Engineer: The site on our target, acylphosphatase, mixes exposed methionine, cysteine and tyrosine side chains with charges of both signs. How does a binder cover the greasy parts while satisfying the polar ones?

The target sequence is MSRILKSVDYEVFGRVQGVCFRMYTEDKARKVGVVGWVKNTRQGTVTGQVQGPEEKVNEMKAWLTSVGSPSSRIDRTNFSNEKEISKLEFSGFITRY

The starting minibinder, 63 residues long, is SEEERAQMRRDVIDIKRFLRFFKAAMETLERKGMTKSARYLNHKEMFEKFKVRLAQVQEMLRQ

Structure prediction before any mutation:
């Protein structure tokens, strides 16, 4: 078990809506072992939070930057509010509306 | 909110489209005898997951 827990916010730009990006994000997050949430924005991006052991969060960041769902095209991904946390703030990984 | 429900309705449309894609892709691989391939098994896994997600979103819309 990782000794360091991290939290990071993200926003993914590109052709990332209408391509089931959020469902693939949930699936990946659960396989990696991170918690948080994912949502479509009115601006056409995908945003959310990822929390978990530092190494797992880094794995998730790489996926959100370079992989995404099969039909998506990621133009860029912004990360913000990256910080160490003392405990996880979510119990799972969900799609928010 | 009404915006949230509108997004859920769009998701239903998108998920159904992906289910048709996965089904067609699986049928193609079945005709080629490739039902033990990693690609086929991944399509089957995603098909089942998308079916579950569709039911969840449809239930949220009924509430």
């Amino acid at each position: 078990m990782s000794r360091i827990l991290k939290s990071v916010d993200y926003e993914v730009f590109g052709r990332v809506q209408g391509v089931c990006f959020r469902m693939y994000t949930e699936d990946k997050a659960r396989k990696v072992g991170v918690v948080g949430w994912v949502k479509n924005t009115r601006q056409g991006t995908v945003t959310g939070q990822v929390q978990g052991p530092e190494e797992k969060v880094n794995e998730m960041k790489a996926w959100l930057t370079s992989v995404g769902s099969p039909s998506s095209r990621i133009d860029r991904t912004n990360f913000s509010n990256e910080k160490e946390i003392s405990k996880l703030e979510f119990s799972g990984f969900i799609t928010r509306y | 909110s009404e915006e949230e429900r509108a997004q859920m309705r769009r998701d239903v449309i998108d998920i159904k489209r992906f289910l048709r894609f996965f089904k067609a892709a699986m049928e193609t691989l079945e005709r080629k005898g490739m039902t033990k391939s990693a690609r086929y098994l991944n399509h089957k896994e995603m098909f089942e997951k998308f079916k579950v997600r569709l039911a969840q979103v449809q239930e949220m819309l009924r509430q």

Analyst: It lays two helices across a target helix and nearby loops. All structures and binding changes here are computed predictions, not laboratory measurements. Each mutant is compared with the parent sequence, meaning the best design so far.

Engineer: What about Glu45→Lys + Arg53→Val in the binder's second helix? Glu45 pairs with target Lys31, close to Asp27. Arg53 rests on target Met23, pairs with Glu26 and hydrogen-bonds to Thr95.

Analyst: Predicted binding is much weaker, with no reliable bound arrangement. Losing two salt bridges could explain it, but neither replacement can be singled out.

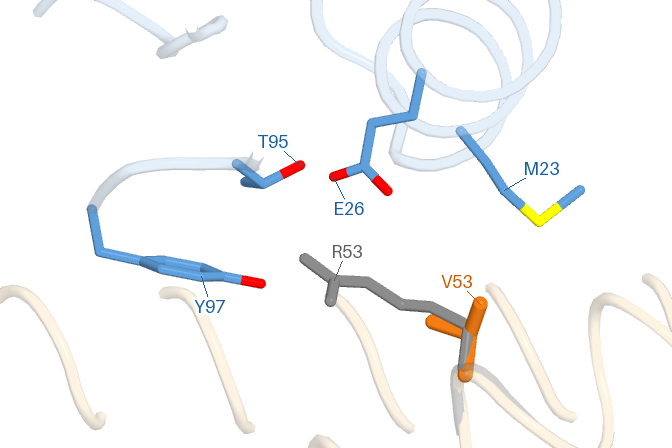
Binder Arg53→Val, with the old side chain gray, the new one orange, and target Met23, Glu26, Thr95 and Tyr97 blue. Throughout, dashed lines are the polar contacts of just the one model drawn; the text counts only contacts that most of the models share.

Engineer: And Glu4→Asp + Lys49→Glu? Glu4 lies against target Tyr97, while Lys49 forms a salt bridge with target Asp27, near Lys31.

Analyst: This mutant is far less likely to bind, by the model, and its placement is uncertain. The reversed charge may repel target Asp27, though shortening Glu4 could also matter.

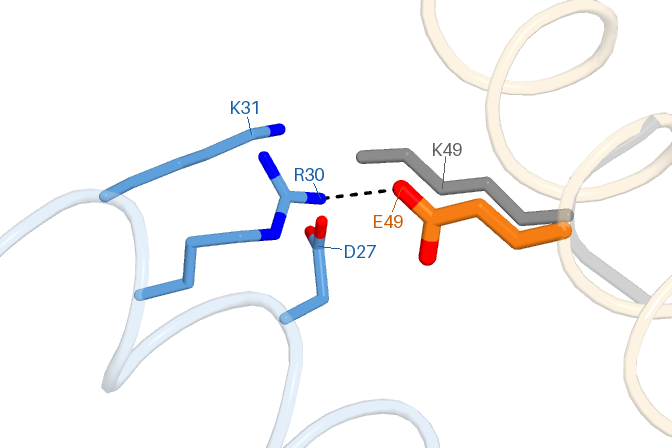
Binder Lys49→Glu with target Asp27, Arg30 and Lys31.

Engineer: Ile15, in the first helix, sits against target Met23. What does Ile15→Trp do?

Analyst: It is predicted to weaken binding. Tryptophan only grazes target Cys20, Met23 and Tyr97, and binder Arg53 loses its hydrogen bond to target Thr95. The broad ring probably fits this spot less well than isoleucine.

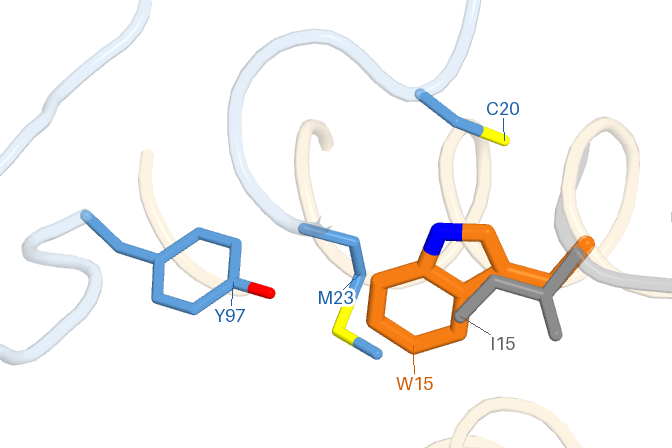
Binder Ile15→Trp with target Cys20, Met23 and Tyr97.

Engineer: How about Met8→Ser, where the methionine leans on target Tyr97?

Analyst: Predicted binding is far weaker, and no dependable complex emerges. Serine is presumably too short and polar to cover the aromatic ring.

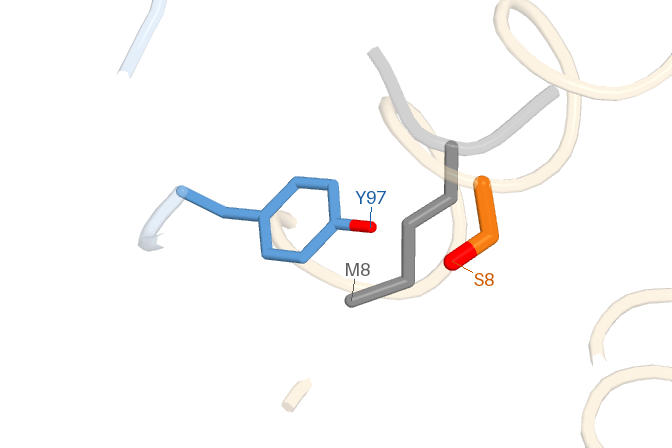
Binder Met8→Ser beside target Tyr97.

Engineer: Met46 lies against target Tyr24. What happens with Met46→Ala?

Analyst: The mutant is less likely to bind, by the model. Alanine hardly reaches Tyr24. That lost packing seems to outweigh two shifts elsewhere: binder Arg53 gains a hydrogen bond to target Tyr97, and binder Glu45 is no longer near the like charge of target Asp27.

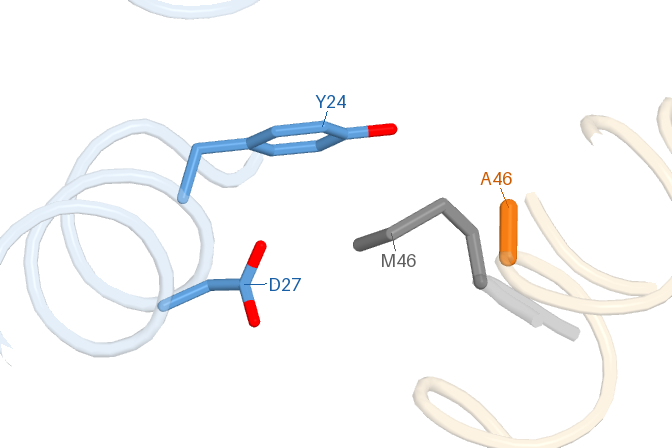
Binder Met46→Ala with target Tyr24 and Asp27.

Engineer: Binder Phe22 only brushes target Tyr24. What about Phe22→Tyr?

Analyst: Predicted binding is about the same, so phenylalanine stays. Tyrosine makes a hydrogen bond to Tyr24, but that may merely replace bonds to water.

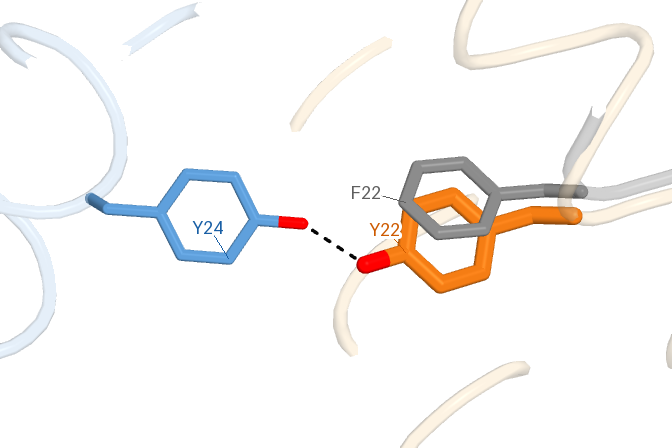
Binder Phe22→Tyr beside target Tyr24.

Engineer: Asp11 forms a salt bridge with target Arg22, and both touches and hydrogen-bonds to target Tyr97. How does Asp11→Ser fare?

Analyst: It is predicted to weaken binding sharply, leaving no trustworthy placement. Serine lacks the charge and reach of aspartate, which suggests that a carboxylate linking those two target residues anchors the interface.

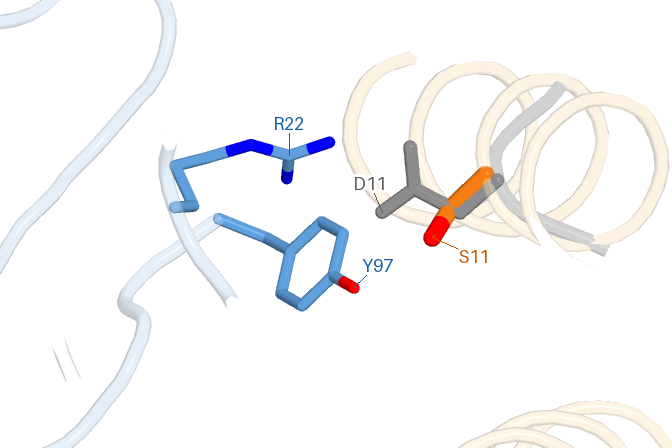
Binder Asp11→Ser, overlaid on the parent's pose, with target Arg22 and Tyr97.

Engineer: And Val57→Leu? The valine makes glancing contact with target Tyr97.

Analyst: Predicted binding is essentially unchanged, and the parent sequence stands. Leucine also just skims Tyr97. Binder Arg53 loses its hydrogen bond to target Thr95, so that bond may count for little.

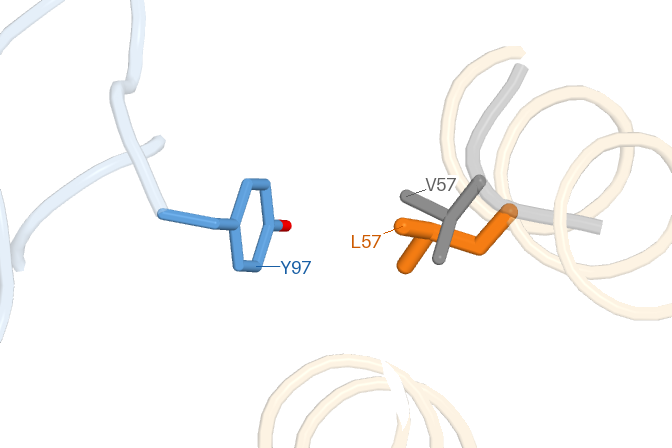
Binder Val57→Leu beside target Tyr97.

Engineer: What of Asp11→Phe + Arg53→Phe? Asp11 engages target Arg22 and Tyr97, and Arg53 engages target Met23, Glu26 and Thr95.

Analyst: By the model, this mutant is much less likely to bind, and its contacts cannot be assigned reliably. Phenyl rings cannot replace either salt bridge and might crowd the interface.

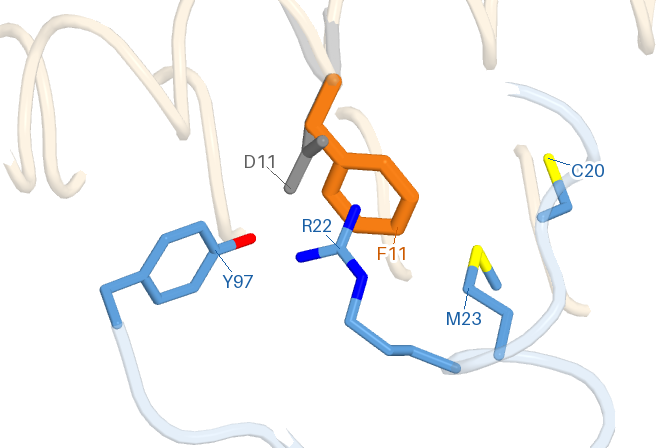
Binder Asp11→Phe, overlaid on the parent's pose, with target Cys20, Arg22, Met23 and Tyr97.

Engineer: Phe50 covers target Cys20, Met23 and Tyr24. What does Phe50→Thr give?

Analyst: Much weaker predicted binding, without a convincing docked structure. Small, polar threonine probably leaves that hydrophobic patch uncovered.

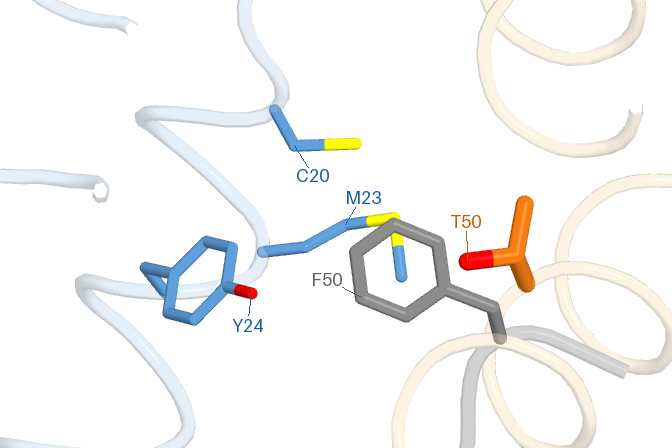
Binder Phe50→Thr with target Cys20, Met23 and Tyr24.

Engineer: How about Gln7→Lys + Arg53→Lys? Gln7 touches target Asn40 and Tyr97, while Arg53 meets target Met23, Glu26 and Thr95.

Analyst: The pair is predicted to weaken binding. Lys7 keeps Tyr97 but loses Asn40. Lys53 keeps Met23 and the Glu26 salt bridge but loses Thr95. Binder Glu3 also stops packing against target Arg42. Several small losses may add up.

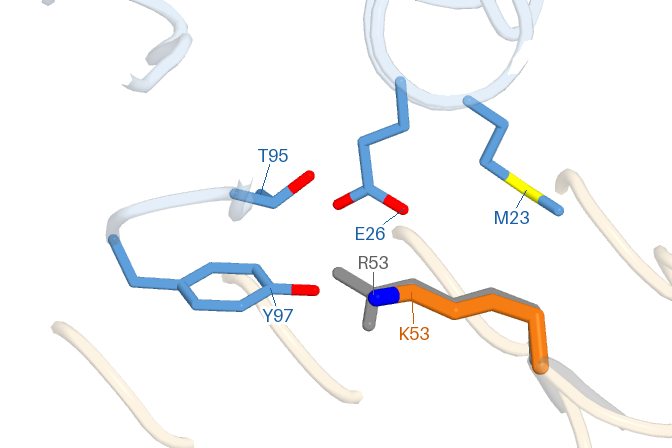
Binder Arg53→Lys with target Met23, Glu26, Thr95 and Tyr97.

Engineer: And Asp14→Ser + Lys49→Gly? Asp14 rests on target Gly18, and Lys49 pairs with target Asp27.

Analyst: Predicted binding is far weaker, with no well-defined complex. Glycine removes the salt bridge and may destabilize the second helix, though serine could share the blame.

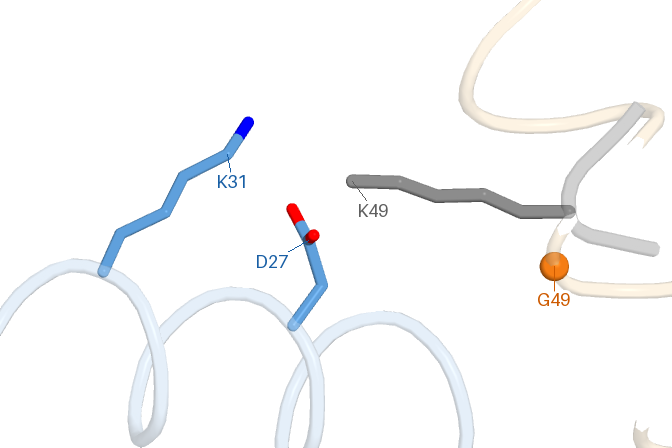
Binder Lys49→Gly with target Asp27 and Lys31.

Engineer: What about Asp14→Glu, at that same contact with target Gly18?

Analyst: It is about as likely to bind, by the model, so aspartate remains. Glutamate touches target Gly18 and Cys20, hydrogen-bonds to the backbone of Val19 and Cys20, and pairs with target Arg22. The cost of dehydrating and ordering a longer side chain may cancel those gains.

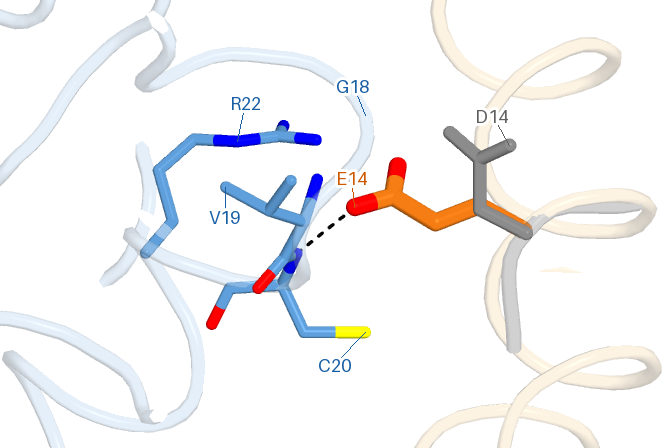
Binder Asp14→Glu with target Gly18, Val19, Cys20 and Arg22.

Engineer: How does Phe21→Trp + Phe22→His fare? In the first helix, Phe21 has no consistent target contact, and Phe22 brushes target Tyr24.

Analyst: Predicted binding is much stronger, and this becomes the parent sequence. Trp21 lies against target Pro70 and His22 hydrogen-bonds to target Tyr24, while binder Glu3 loses its packing against target Arg42. Aromatic rings suit proline, so the pair plausibly extends the interface. Tyrosine at binder position 22 also bonded to Tyr24 without benefit, but neither new residue appears alone, so the credit stays shared.

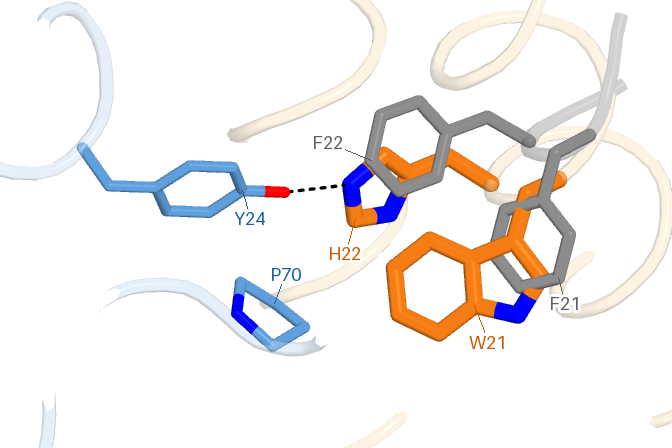
Binder Phe21→Trp + Phe22→His with target Tyr24 and Pro70.

Engineer: On that parent, what about Asp14→Asn + Met60→Val? Asp14 touches target Gly18, and Met60 touches target Tyr97.

Analyst: The mutant is less likely to bind, by the model. Asn14 still meets Gly18, but Val60 has no lasting target contact. Less coverage of Tyr97, the missing charge, or both could be responsible.

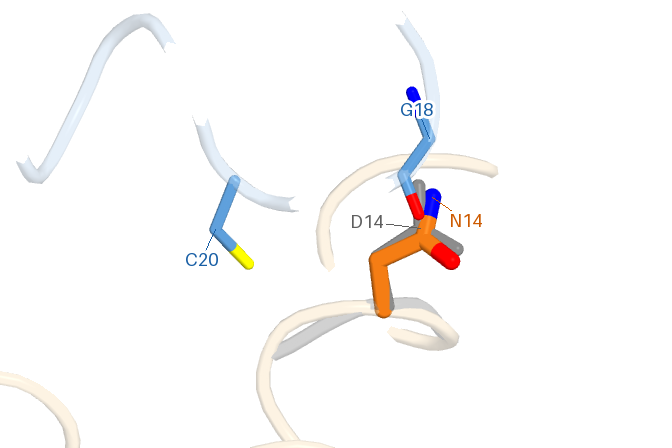
Binder Asp14→Asn with target Gly18 and Cys20.

Engineer: And Asp11→Asn + Asp14→Ala? Asp11 now contacts target Met23 as well as Arg22 and Tyr97, and Asp14 sits on target Gly18.

Analyst: Together they are predicted to weaken binding greatly, and the binder has no reliable position. Asparagine matches aspartate's size but cannot form its salt bridge. That fits a need for charge at position 11, although alanine removes a second carboxylate.

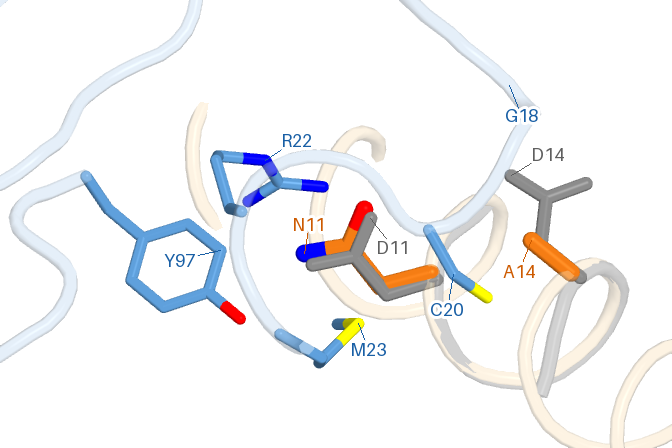
Binder Asp11→Asn + Asp14→Ala, overlaid on the parent's pose, with target Gly18, Cys20, Arg22, Met23 and Tyr97.

Engineer: What about Glu3→Gln + Phe50→Leu? Glu3 now just grazes target Arg42, while Phe50 spans target Cys20, Met23 and Tyr24.

Analyst: Predicted binding hardly changes, and neither replacement is kept. Gln3 still grazes Arg42, Leu50 packs only against Met23, and binder Phe18 gains contact with target Pro70. Unlike threonine, leucine may supply enough hydrophobic bulk, at least in this parent.

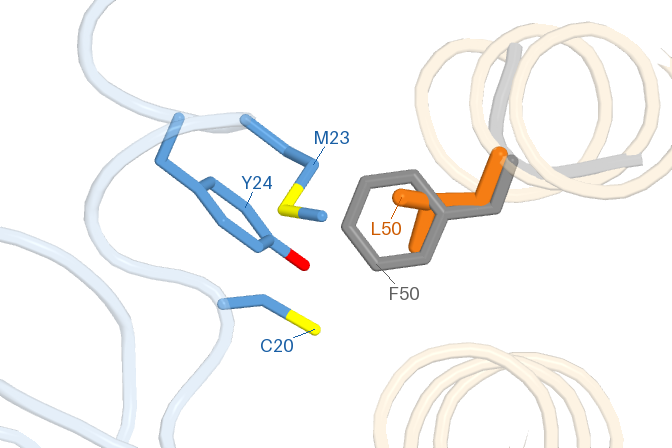
Binder Phe50→Leu with target Cys20, Met23 and Tyr24.

Engineer: Binder Phe18 lies against target Val19, Cys20 and Tyr24. What does Phe18→Glu do?

Analyst: It is predicted to strengthen binding and joins the parent sequence. Glu18 gives up Val19, keeps Cys20 and Tyr24, and adds a hydrogen bond to Tyr24. Its methylene groups likely preserve some packing while its carboxylate suits the tyrosine hydroxyl.

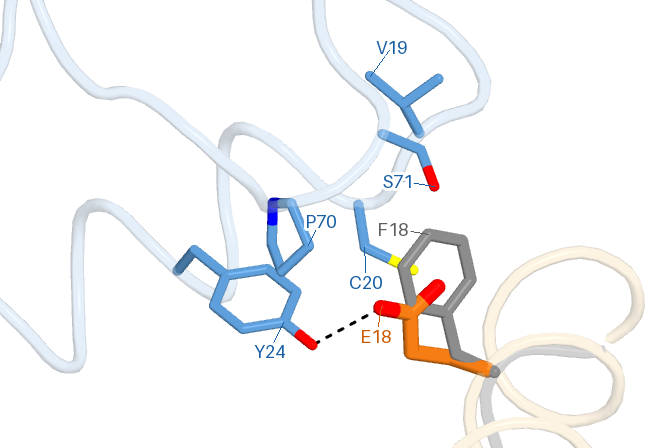
Binder Phe18→Glu with target Val19, Cys20, Tyr24, Pro70 and Ser71.

Engineer: And Ile15→Ala, where isoleucine still sits against target Met23?

Analyst: Predicted binding is much weaker. Alanine only skims target Cys20, and binder Asp11 also loses contact with Met23. With tryptophan disfavored too, this position seems to need a medium-sized hydrophobic side chain.

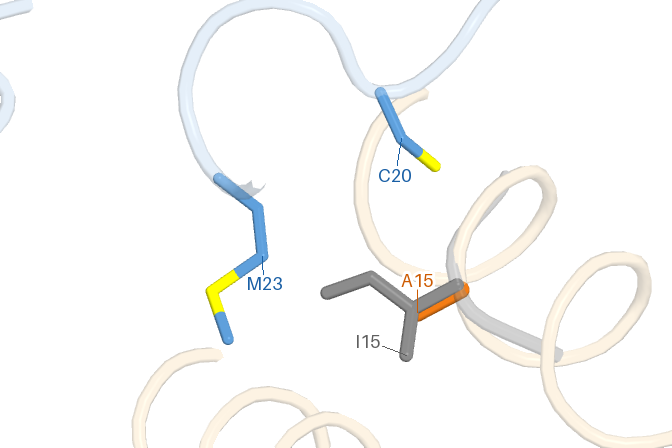
Binder Ile15→Ala with target Cys20 and Met23.

Engineer: Which design comes out best?

Analyst: The one carrying Phe18→Glu + Phe21→Trp + Phe22→His. Its interface is confidently modelled, and its predicted binding is much stronger than the starting design's.

Its sequence is SEEERAQMRRDVIDIKRELRWHKAAMETLERKGMTKSARYLNHKEMFEKFKVRLAQVQEMLRQ

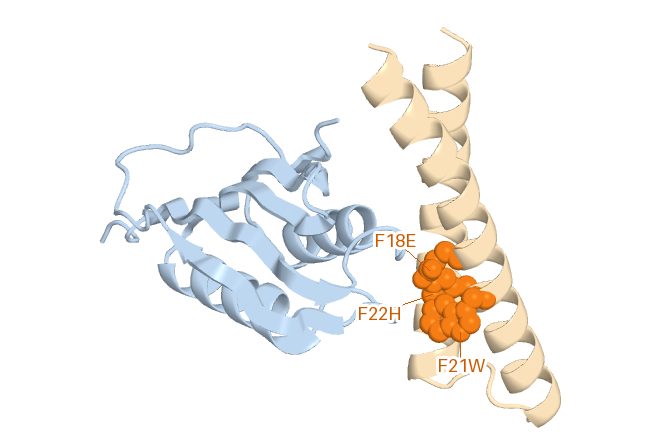
The whole final complex, with the target pale blue, the binder pale orange, and binder Glu18, Trp21 and His22 as orange spheres.

Engineer: So what does this target want from a binder?

Analyst: The predictions favor aspartate at binder position 11, linking target Arg22 and Tyr97, amid well-fitted hydrophobic side chains. These are binder Met8 against target Tyr97, binder Ile15 and a bulky nonpolar residue at 50 against target Met23, and binder Met46 against target Tyr24. Further along the first helix, they favor Trp21 on target Pro70 together with His22 and Glu18 as hydrogen-bond partners for target Tyr24.

They also favor keeping binder Lys49 and Arg53 opposite target Asp27 and Glu26, though that evidence comes only from paired replacements. They disfavor removing the charge at 11, putting small residues at 8, 15, 46 or 50, and oversizing 15. Extra polar contacts alone do not guarantee stronger predicted binding.